User: My target is a DUF433 domain-containing protein: MPTVQKSLRIPDEVAKAIEEAAEASGRDFSTVANELIAEAVKMRRCPGILFADGPSGRRARIAGAGLEVWEIIATYQSLERDVERLRHAYHWLSEPQLRATLGYYAAYPEEIDRQISQNDAWTQARLAERYPSLTPDRP

The starting binder is a nanobody: QLQLVESGGGLVQAGGSLRLSCTASGSTYLMGWFRQGPGKEREFVAVIFGNSGSTYYVDSVKGRFTISRDNAKNTLYLQMNSLKSEDTAVYYCAAREIREDTFSYWGKGTRVTVSS

Structure prediction before any mutation:
């Protein structure tokens, strides 16, 4: 993705918090700052979505539920993208929560599709570990 | 609780074909077939991902068996061609949810007998 250079003055308190987060994670200031800015932009664009650390890194999730956007969308795909079937599968989620999830996917499809593909690859690796004779369906 | 019901087993001559079906009471992330032959341990046969449709097989059935899924009907299939006596077994439908790391839902099985 192309980048542009912009100069910012950051309040000392904010800069210190970013420096502490960067040190704690072994990452540089610019990497952490860019991550935080991108997440903030996405959260403002998609109300009801937040970001948190998980087993596979930071990912978008539904505020107020222990669910990440990618796992709900993977289920949606398995239901042939049928919203009513999705609503029945996640009957405890509110309409705003489902709307926020689908809205986030509509805004950031490549991000979510990549996360689903990563999970499928991880799942395949776990299956191959448990069942060593398992091979892909290739002619 | 997810329910899985297999059907389509029977007696077939070696070299023949048979199609197994498994109807699920709901959607699942990962479905597959396992089998248990006489006096043997249960073994993996094939698996299919509900979202991508990607498939994986044990080497001994690759090229002869085809797993497929009709997501609209929550139905899993196993097309078994060029059957051998070694394929004689009870075939089990199994399912796994996206956050689990093992197959936790199982059908009762359907018997396949391949005769000479």
């Amino acid at each position: 993705m192309p980048t542009v250079q912009k100069s910012l003055r950051i309040p000392d308190e904010v800069a210190k918090a970013i420096e502490e987060a960067a040190e704690a994670s072994g990452r540089d200031f610019s990497t952490v700052a860019n991550e935080l800015i991108a997440e903030a932009v996405k959260m403002r664009r998609c109300p009801g979505i937040l970001f948190a650390d998980g087993p596979s890194g930071r990912r978008a999730r539904i505020a107020g539920a222990g669910l990440e956007v990618w796992e709900i969308i993977a289920t949606y795909q398995s239901l042939e993208r049928d919203v009513e079937r999705l609503r029945h599968a996640y009957h405890w989620l509110s309409e705003p929560q489902l709307r926020a999830t689908l809205g986030y996917y509509a805004a950031y499809p490549e991000e979510i599709d990549r996360q689903i593909s990563q999970n499928d690859a991880w799942t395949q690796a776990r299956l191959a570990e448990r069942y060593p004779s398992l091979t892909p369906d290739r002619p | 609780q997810l329910q899985l019901v297999e059907s389509g087993g029977g007696l077939v001559q070696a070299g023949g074909s048979l199609r197994l079906s498994c109807t699920a009471s709901g959607s699942t992330y990962l479905m597959g077939w396992f089998r248990q032959g006489p006096g043997k341990e249960r073994e993996f046969v094939a698996v299919i991902f509900g979202n991508s449709g990607s498939t994986y097989y044990v080497d001994s059935v690759k090229g002869r068996f085809t797993i497929s899924r009709d997501n609209a009907k929550n139905t899993l299939y196993l097309q078994m061609n060029s059957l051998k006596s070694e394929d004689t077994a009870v075939y089990y439908c199994a399912a796994r949810e996206i956050r689990e790391d093992t197959f936790s839902y199982w059908g009762k099985g359907t018997r396949v007998t391949v005769s000479s």

How does it sit?

Reply: All structures and binding outcomes here are computed, not measured. Numbering is sequential along each chain, with no antibody scheme, and residues are the binder's unless marked as the target's.

Tyr29, Phe49 and Asn51 gather around Asp120 on a target helix. Tyr56 and Tyr57 follow the target strand around Thr135, while Arg99 and Asp101 form salt bridges with target Glu71 and Arg126. Each mutant is compared with the parent sequence, meaning the best design so far.

User: Is the Tyr29 to Asp mutant a stronger or weaker binder?

Reply: Tyr29 hydrogen-bonds to target Asn119, Asp120 and Thr123. The mutant is predicted to be far weaker, with no reliable pose. Aspartate is probably too short for those bonds and may repel target Asp120.

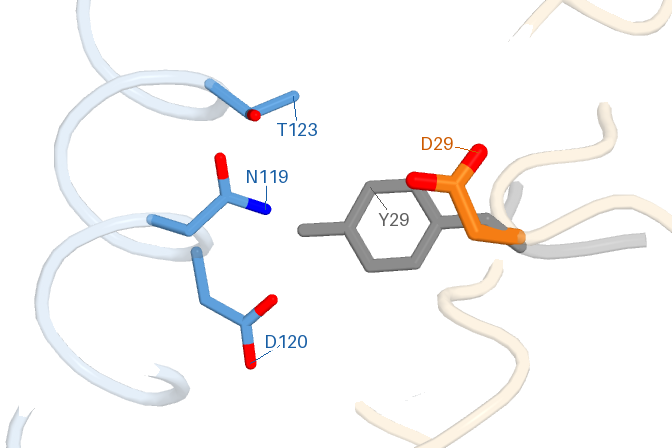
Tyr29 to Asp, with the old side chain gray, the new one orange, and target Asn119, Asp120 and Thr123 blue. In every panel, a dashed line is a polar contact in that particular model; the text goes by what most predictions agree on, which may be fewer bonds.

User: Does Ser52 to Gly give better affinity?

Reply: Ser52 only grazes target Asp120. Predicted affinity is poorer, and the binder's placement is uncertain. So faint a contact does not explain the loss.

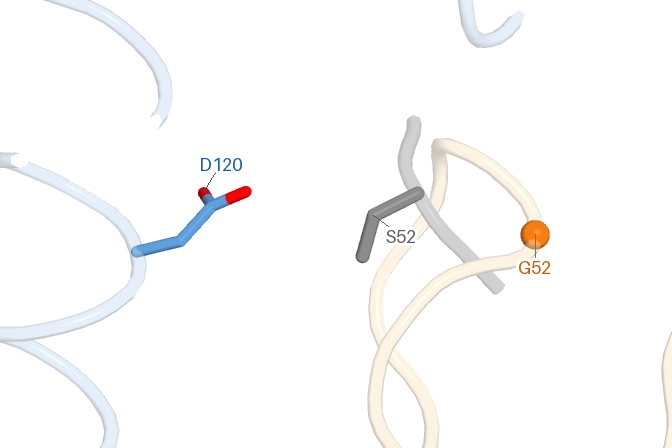
Ser52 to Gly, overlaid on the parent pose beside target Asp120.

User: True or false: Phe49 to Thr leaves binding about equal?

Reply: Phe49 rests against target Asp120 and Thr123. False: predicted binding is far worse. No dependable pose emerges, but threonine likely cannot fill the ring's space.

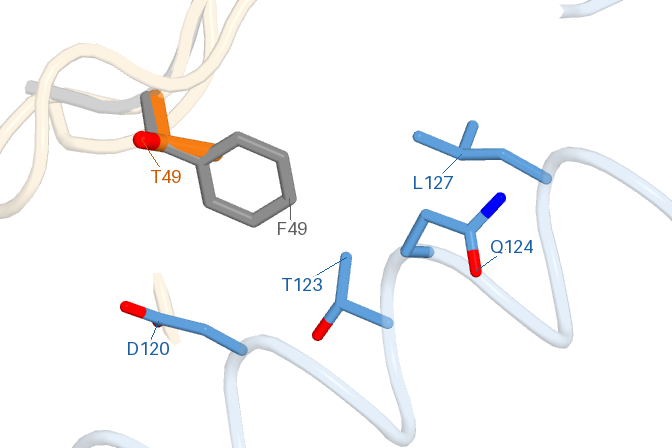
Phe49 to Thr, overlaid on the parent pose beside target Asp120, Thr123, Gln124 and Leu127.

User: Does Phe49 to Arg with Asn51 to Val improve recognition?

Reply: Alongside Phe49's packing, Asn51 hydrogen-bonds to target Asp120. Modelled recognition worsens greatly, leaving the new contacts unclear. Losing either the ring or the bond could be responsible.

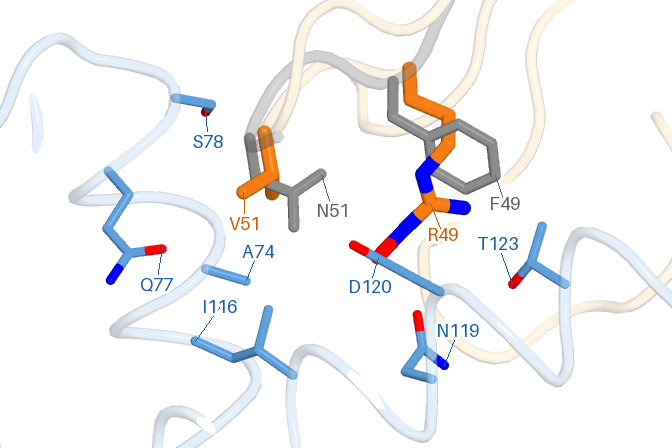
Phe49 to Arg and Asn51 to Val near target Gln77, Asp120 and Thr123.

User: Is Tyr29 to Gln with Asn51 to Leu stronger or weaker?

Reply: Both original residues hydrogen-bond to target Asp120. The prediction is much weaker binding, without a trustworthy pose. Disturbing two partners of that carboxylate may be the cause.

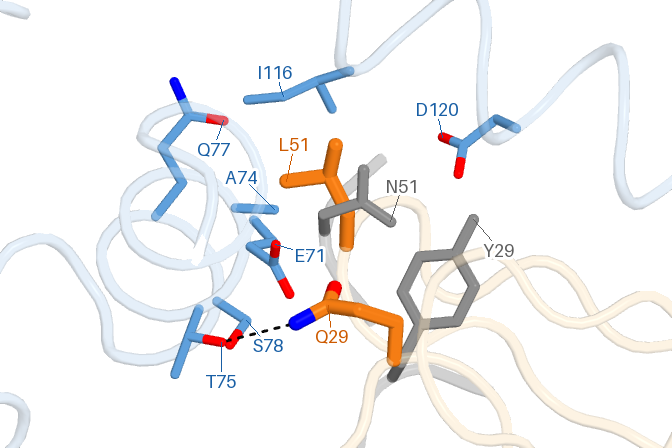
Tyr29 to Gln and Asn51 to Leu near target Ala74, Gln77 and Asp120.

User: Does Tyr56 to Asp with Phe103 to Asp raise affinity?

Reply: Tyr56 lies against target Gln124, Leu134, Thr135 and Pro136, and Phe103 against target Leu127. Expected affinity is far poorer. The pose is unresolved, but carboxylates probably suit this largely hydrophobic surface badly.

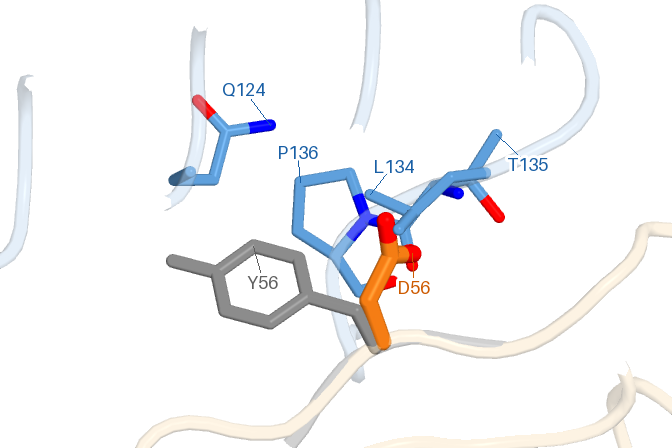
Tyr56 to Asp, overlaid on the parent pose beside target Gln124, Leu134, Thr135 and Pro136.

User: Ser52 to Arg with Asp101 to Gln binds about like the parent sequence: true or false?

Reply: Ser52 brushes target Asp120, and Asp101 pairs with target Arg126. False: computed binding is worse, with no settled placement. The missing negative charge may matter, though the bulky arginine could also contribute.

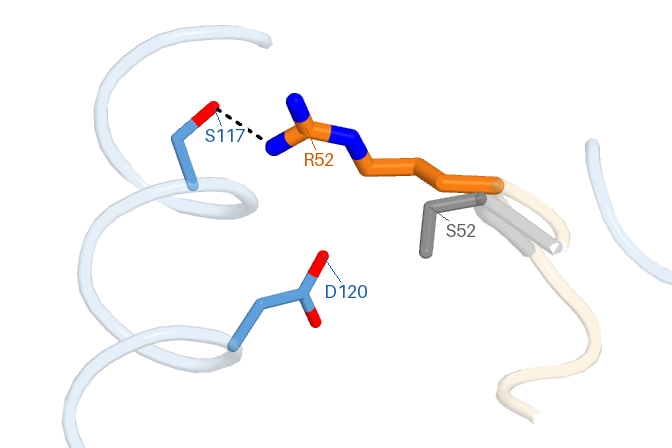
Ser52 to Arg near target Ser117 and Asp120.

User: Does Thr55 to Leu with Asp101 to Asn improve recognition?

Reply: Thr55 shares a backbone hydrogen bond with target Asp137, and Asp101 bridges to target Arg126. Predicted recognition worsens, and the geometry is uncertain. Leucine could keep a backbone bond, so the salt bridge is a plausible but unproven cause.

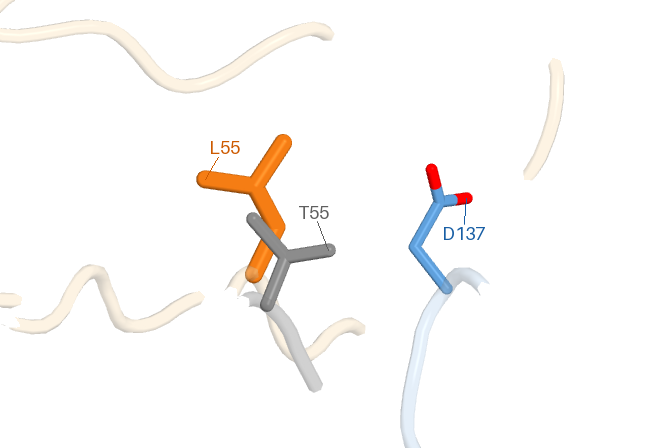
Thr55 to Leu near target Asp137.

User: Is Asn51 to His stronger or weaker?

Reply: Asn51 offers a hydrogen bond to target Asp120. The mutant is predicted to be stronger and becomes the parent sequence. His51 keeps that bond and nestles against target Ala74, Gln77, Ser78 and Ile116. Its polar ring apparently fills spare room while still satisfying the carboxylate.

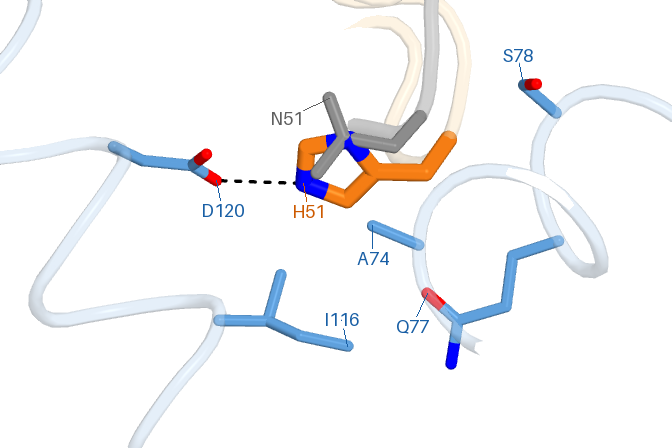
Asn51 to His among target Ala74, Gln77, Ser78, Ile116 and Asp120.

User: Does Arg99 to Gly with Asp101 to Ser give better affinity?

Reply: These residues form the salt bridges to target Glu71 and Arg126. Modelled affinity is far poorer, with no reliable pose. Removing both charge pairs likely unmoors this binder loop.

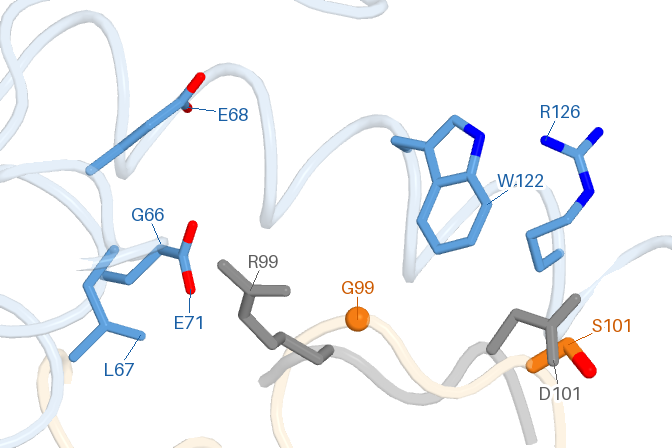
Arg99 to Gly and Asp101 to Ser near target Glu68, Glu71 and Arg126.

User: True or false: Leu30 to His leaves binding about equal?

Reply: In this parent sequence, Leu30 lightly contacts target Thr123 and Leu127. False: predicted binding is far worse, and the pose is unclear. Those slight contacts do not account for so large a drop.

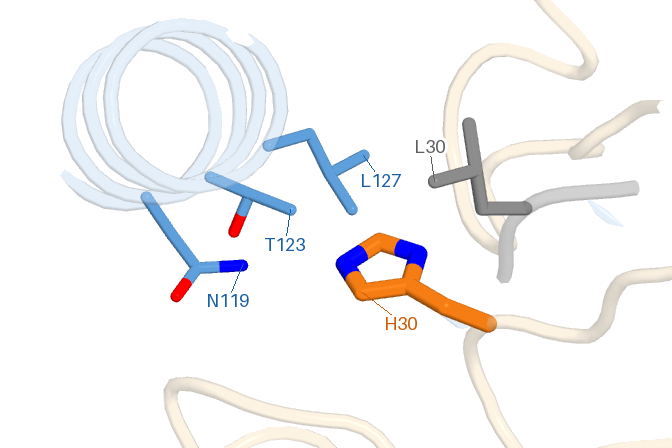
Leu30 to His near target Asn119, Thr123 and Leu127.

User: Does Arg96 to Gln with Thr102 to Glu improve recognition?

Reply: Arg96 skims target Trp122 and Thr123, while Thr102 just reaches target Arg130. Predicted recognition improves, and both substitutions carry forward. Glu102 forms a salt bridge with target Arg130, Gln96 grazes target Thr123, and Tyr29 gains a hydrogen bond to the target's Asp120 backbone. Better charge matching is a likely reason, although neither substitution is tested alone.

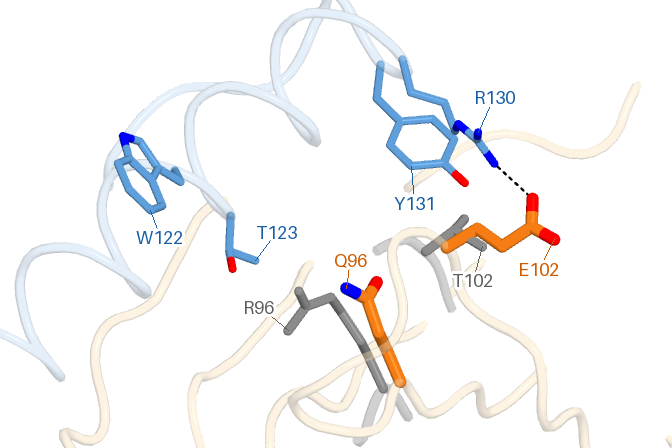
Arg96 to Gln and Thr102 to Glu near target Trp122, Thr123, Arg130 and Tyr131.

User: Is Ser27 to Tyr with His51 to Phe stronger or weaker?

Reply: Ser27 touches target Leu79, and the closely packed His51 now hydrogen-bonds to target Gln77 and Asp120. Computed binding is far weaker. Tyr27 meets target Thr75 and bonds to target Ser78, while Phe51 merely leans on target Ala74 and Asp120. Losing histidine's hydrogen bonds probably hurts, though Tyr27 may share the blame.

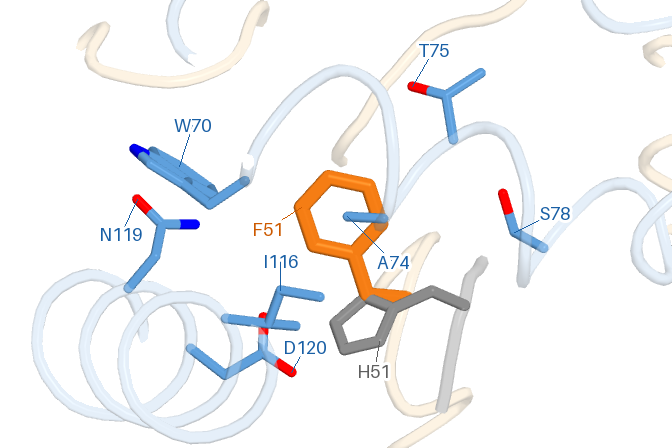
His51 to Phe near target Ala74, Ser78 and Asp120.

User: Does Thr28 to Ser with Glu97 to Leu raise affinity?

Reply: Thr28 brushes target Ser78, and Glu97 has no lasting target contact. Predicted affinity is about equal, so the parent sequence stays. The new residues are just as peripheral, which may explain the tolerance.

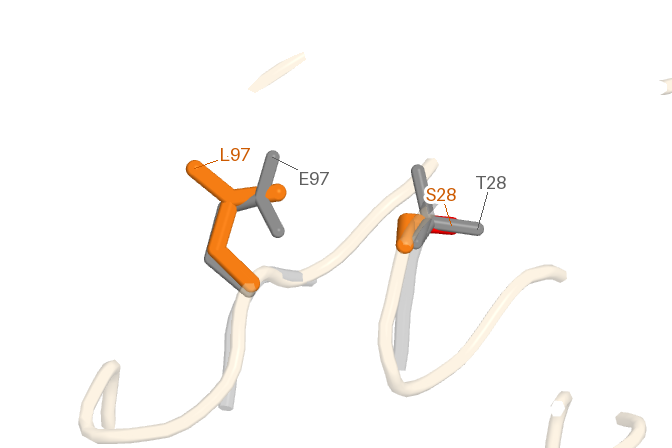
Thr28 to Ser and Glu97 to Leu, with no target residue close enough to draw.

User: Gly50 to Met binds about like the parent sequence: true or false?

Reply: Gly50 scarcely reaches target Ser78. False: modelled binding is better, and Met50 joins the parent sequence. It too only skims target Ser78, and His51 loses contact with target Ile116, so the contacts leave the gain unexplained.

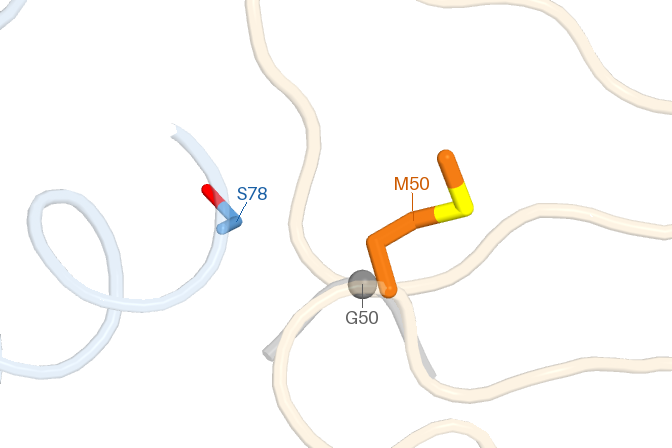
Gly50 to Met near target Ser78.

User: Does Tyr29 to Lys with Gln96 to Leu improve recognition?

Reply: Tyr29 bonds to target Asn119, Asp120 and Thr123, and Gln96 grazes the last of these. Predicted recognition worsens sharply. Lys29 bonds only to target Thr123, which Leu96 brushes. The thinner hydrogen-bond network probably outweighs packing gained elsewhere, such as Phe103 against target Tyr131.

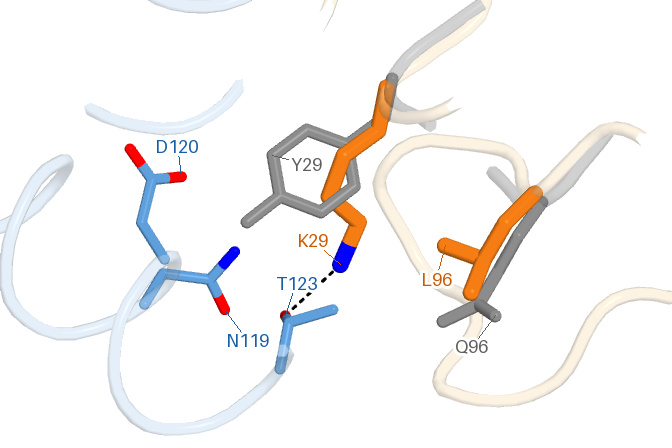
Tyr29 to Lys and Gln96 to Leu near target Asn119, Asp120 and Thr123.

User: Is Arg99 to Tyr stronger or weaker?

Reply: Arg99 now forms salt bridges with target Glu68 and Glu71. Expected binding is far weaker. Tyr99 touches target Pro55 and hydrogen-bonds to target Glu68 and Trp70, but a neutral ring seems a poor replacement for positive charge at this acidic patch.

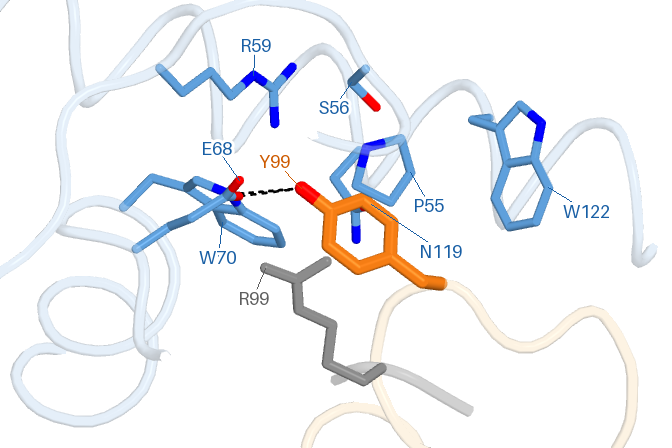
Arg99 to Tyr near target Pro55, Glu68 and Trp70.

User: Does Ile98 to Asn give better affinity?

Reply: Ile98 sits against target Trp70 and Glu71. Predicted affinity is far poorer. Asn98 still touches target Trp70 and bonds to target Asn119, but loses target Glu71. The new hydrogen bond apparently cannot repay the lost nonpolar packing.

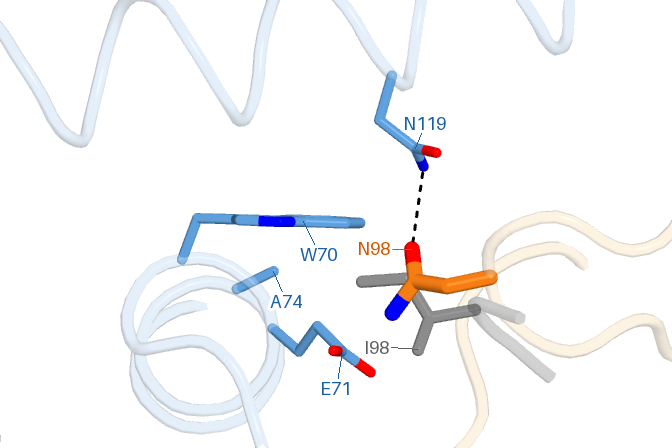
Ile98 to Asn near target Trp70, Glu71, Ala74 and Asn119.

User: Which design is best overall?

Reply: It combines Gly50 to Met, Asn51 to His, Arg96 to Gln and Thr102 to Glu. Its interface is confidently modelled, and it is predicted to bind far better than the start: QLQLVESGGGLVQAGGSLRLSCTASGSTYLMGWFRQGPGKEREFVAVIFMHSGSTYYVDSVKGRFTISRDNAKNTLYLQMNSLKSEDTAVYYCAAQEIREDEFSYWGKGTRVTVSS

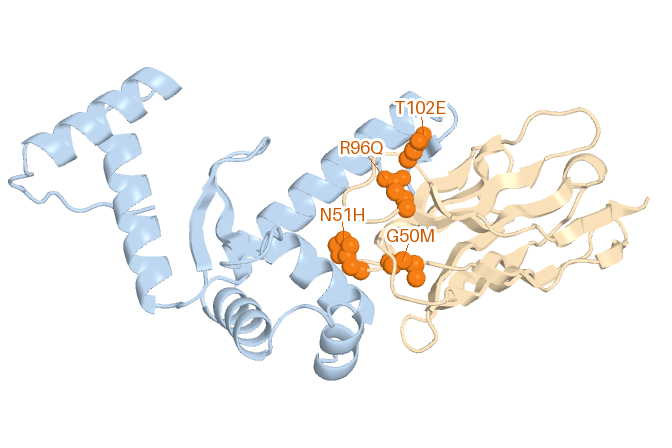
The final complex, with the target pale blue, the binder pale orange and the substituted side chains as orange spheres.

User: What does this target want from a binder?

Reply: Around target Asp120, the predictions favor rings: Tyr29 for hydrogen bonds, Phe49 for packing and His51 for both. They also favor nonpolar Ile98 against target Trp70, and positive Arg99 beside target Glu68 and Glu71.

On the evidence of paired substitutions only, they prefer acidic Asp101 and Glu102 facing target Arg126 and Arg130, and aromatic Tyr56 and Phe103 over target Leu134 and Leu127. Leu30, Met50 and Ser52 are preferred too, for reasons their contacts do not reveal.

The predictions argue against shrinking the interface rings, neutralizing the salt bridges, putting a nonpolar residue at position 51, or trading hydrophobic packing for an extra hydrogen bond.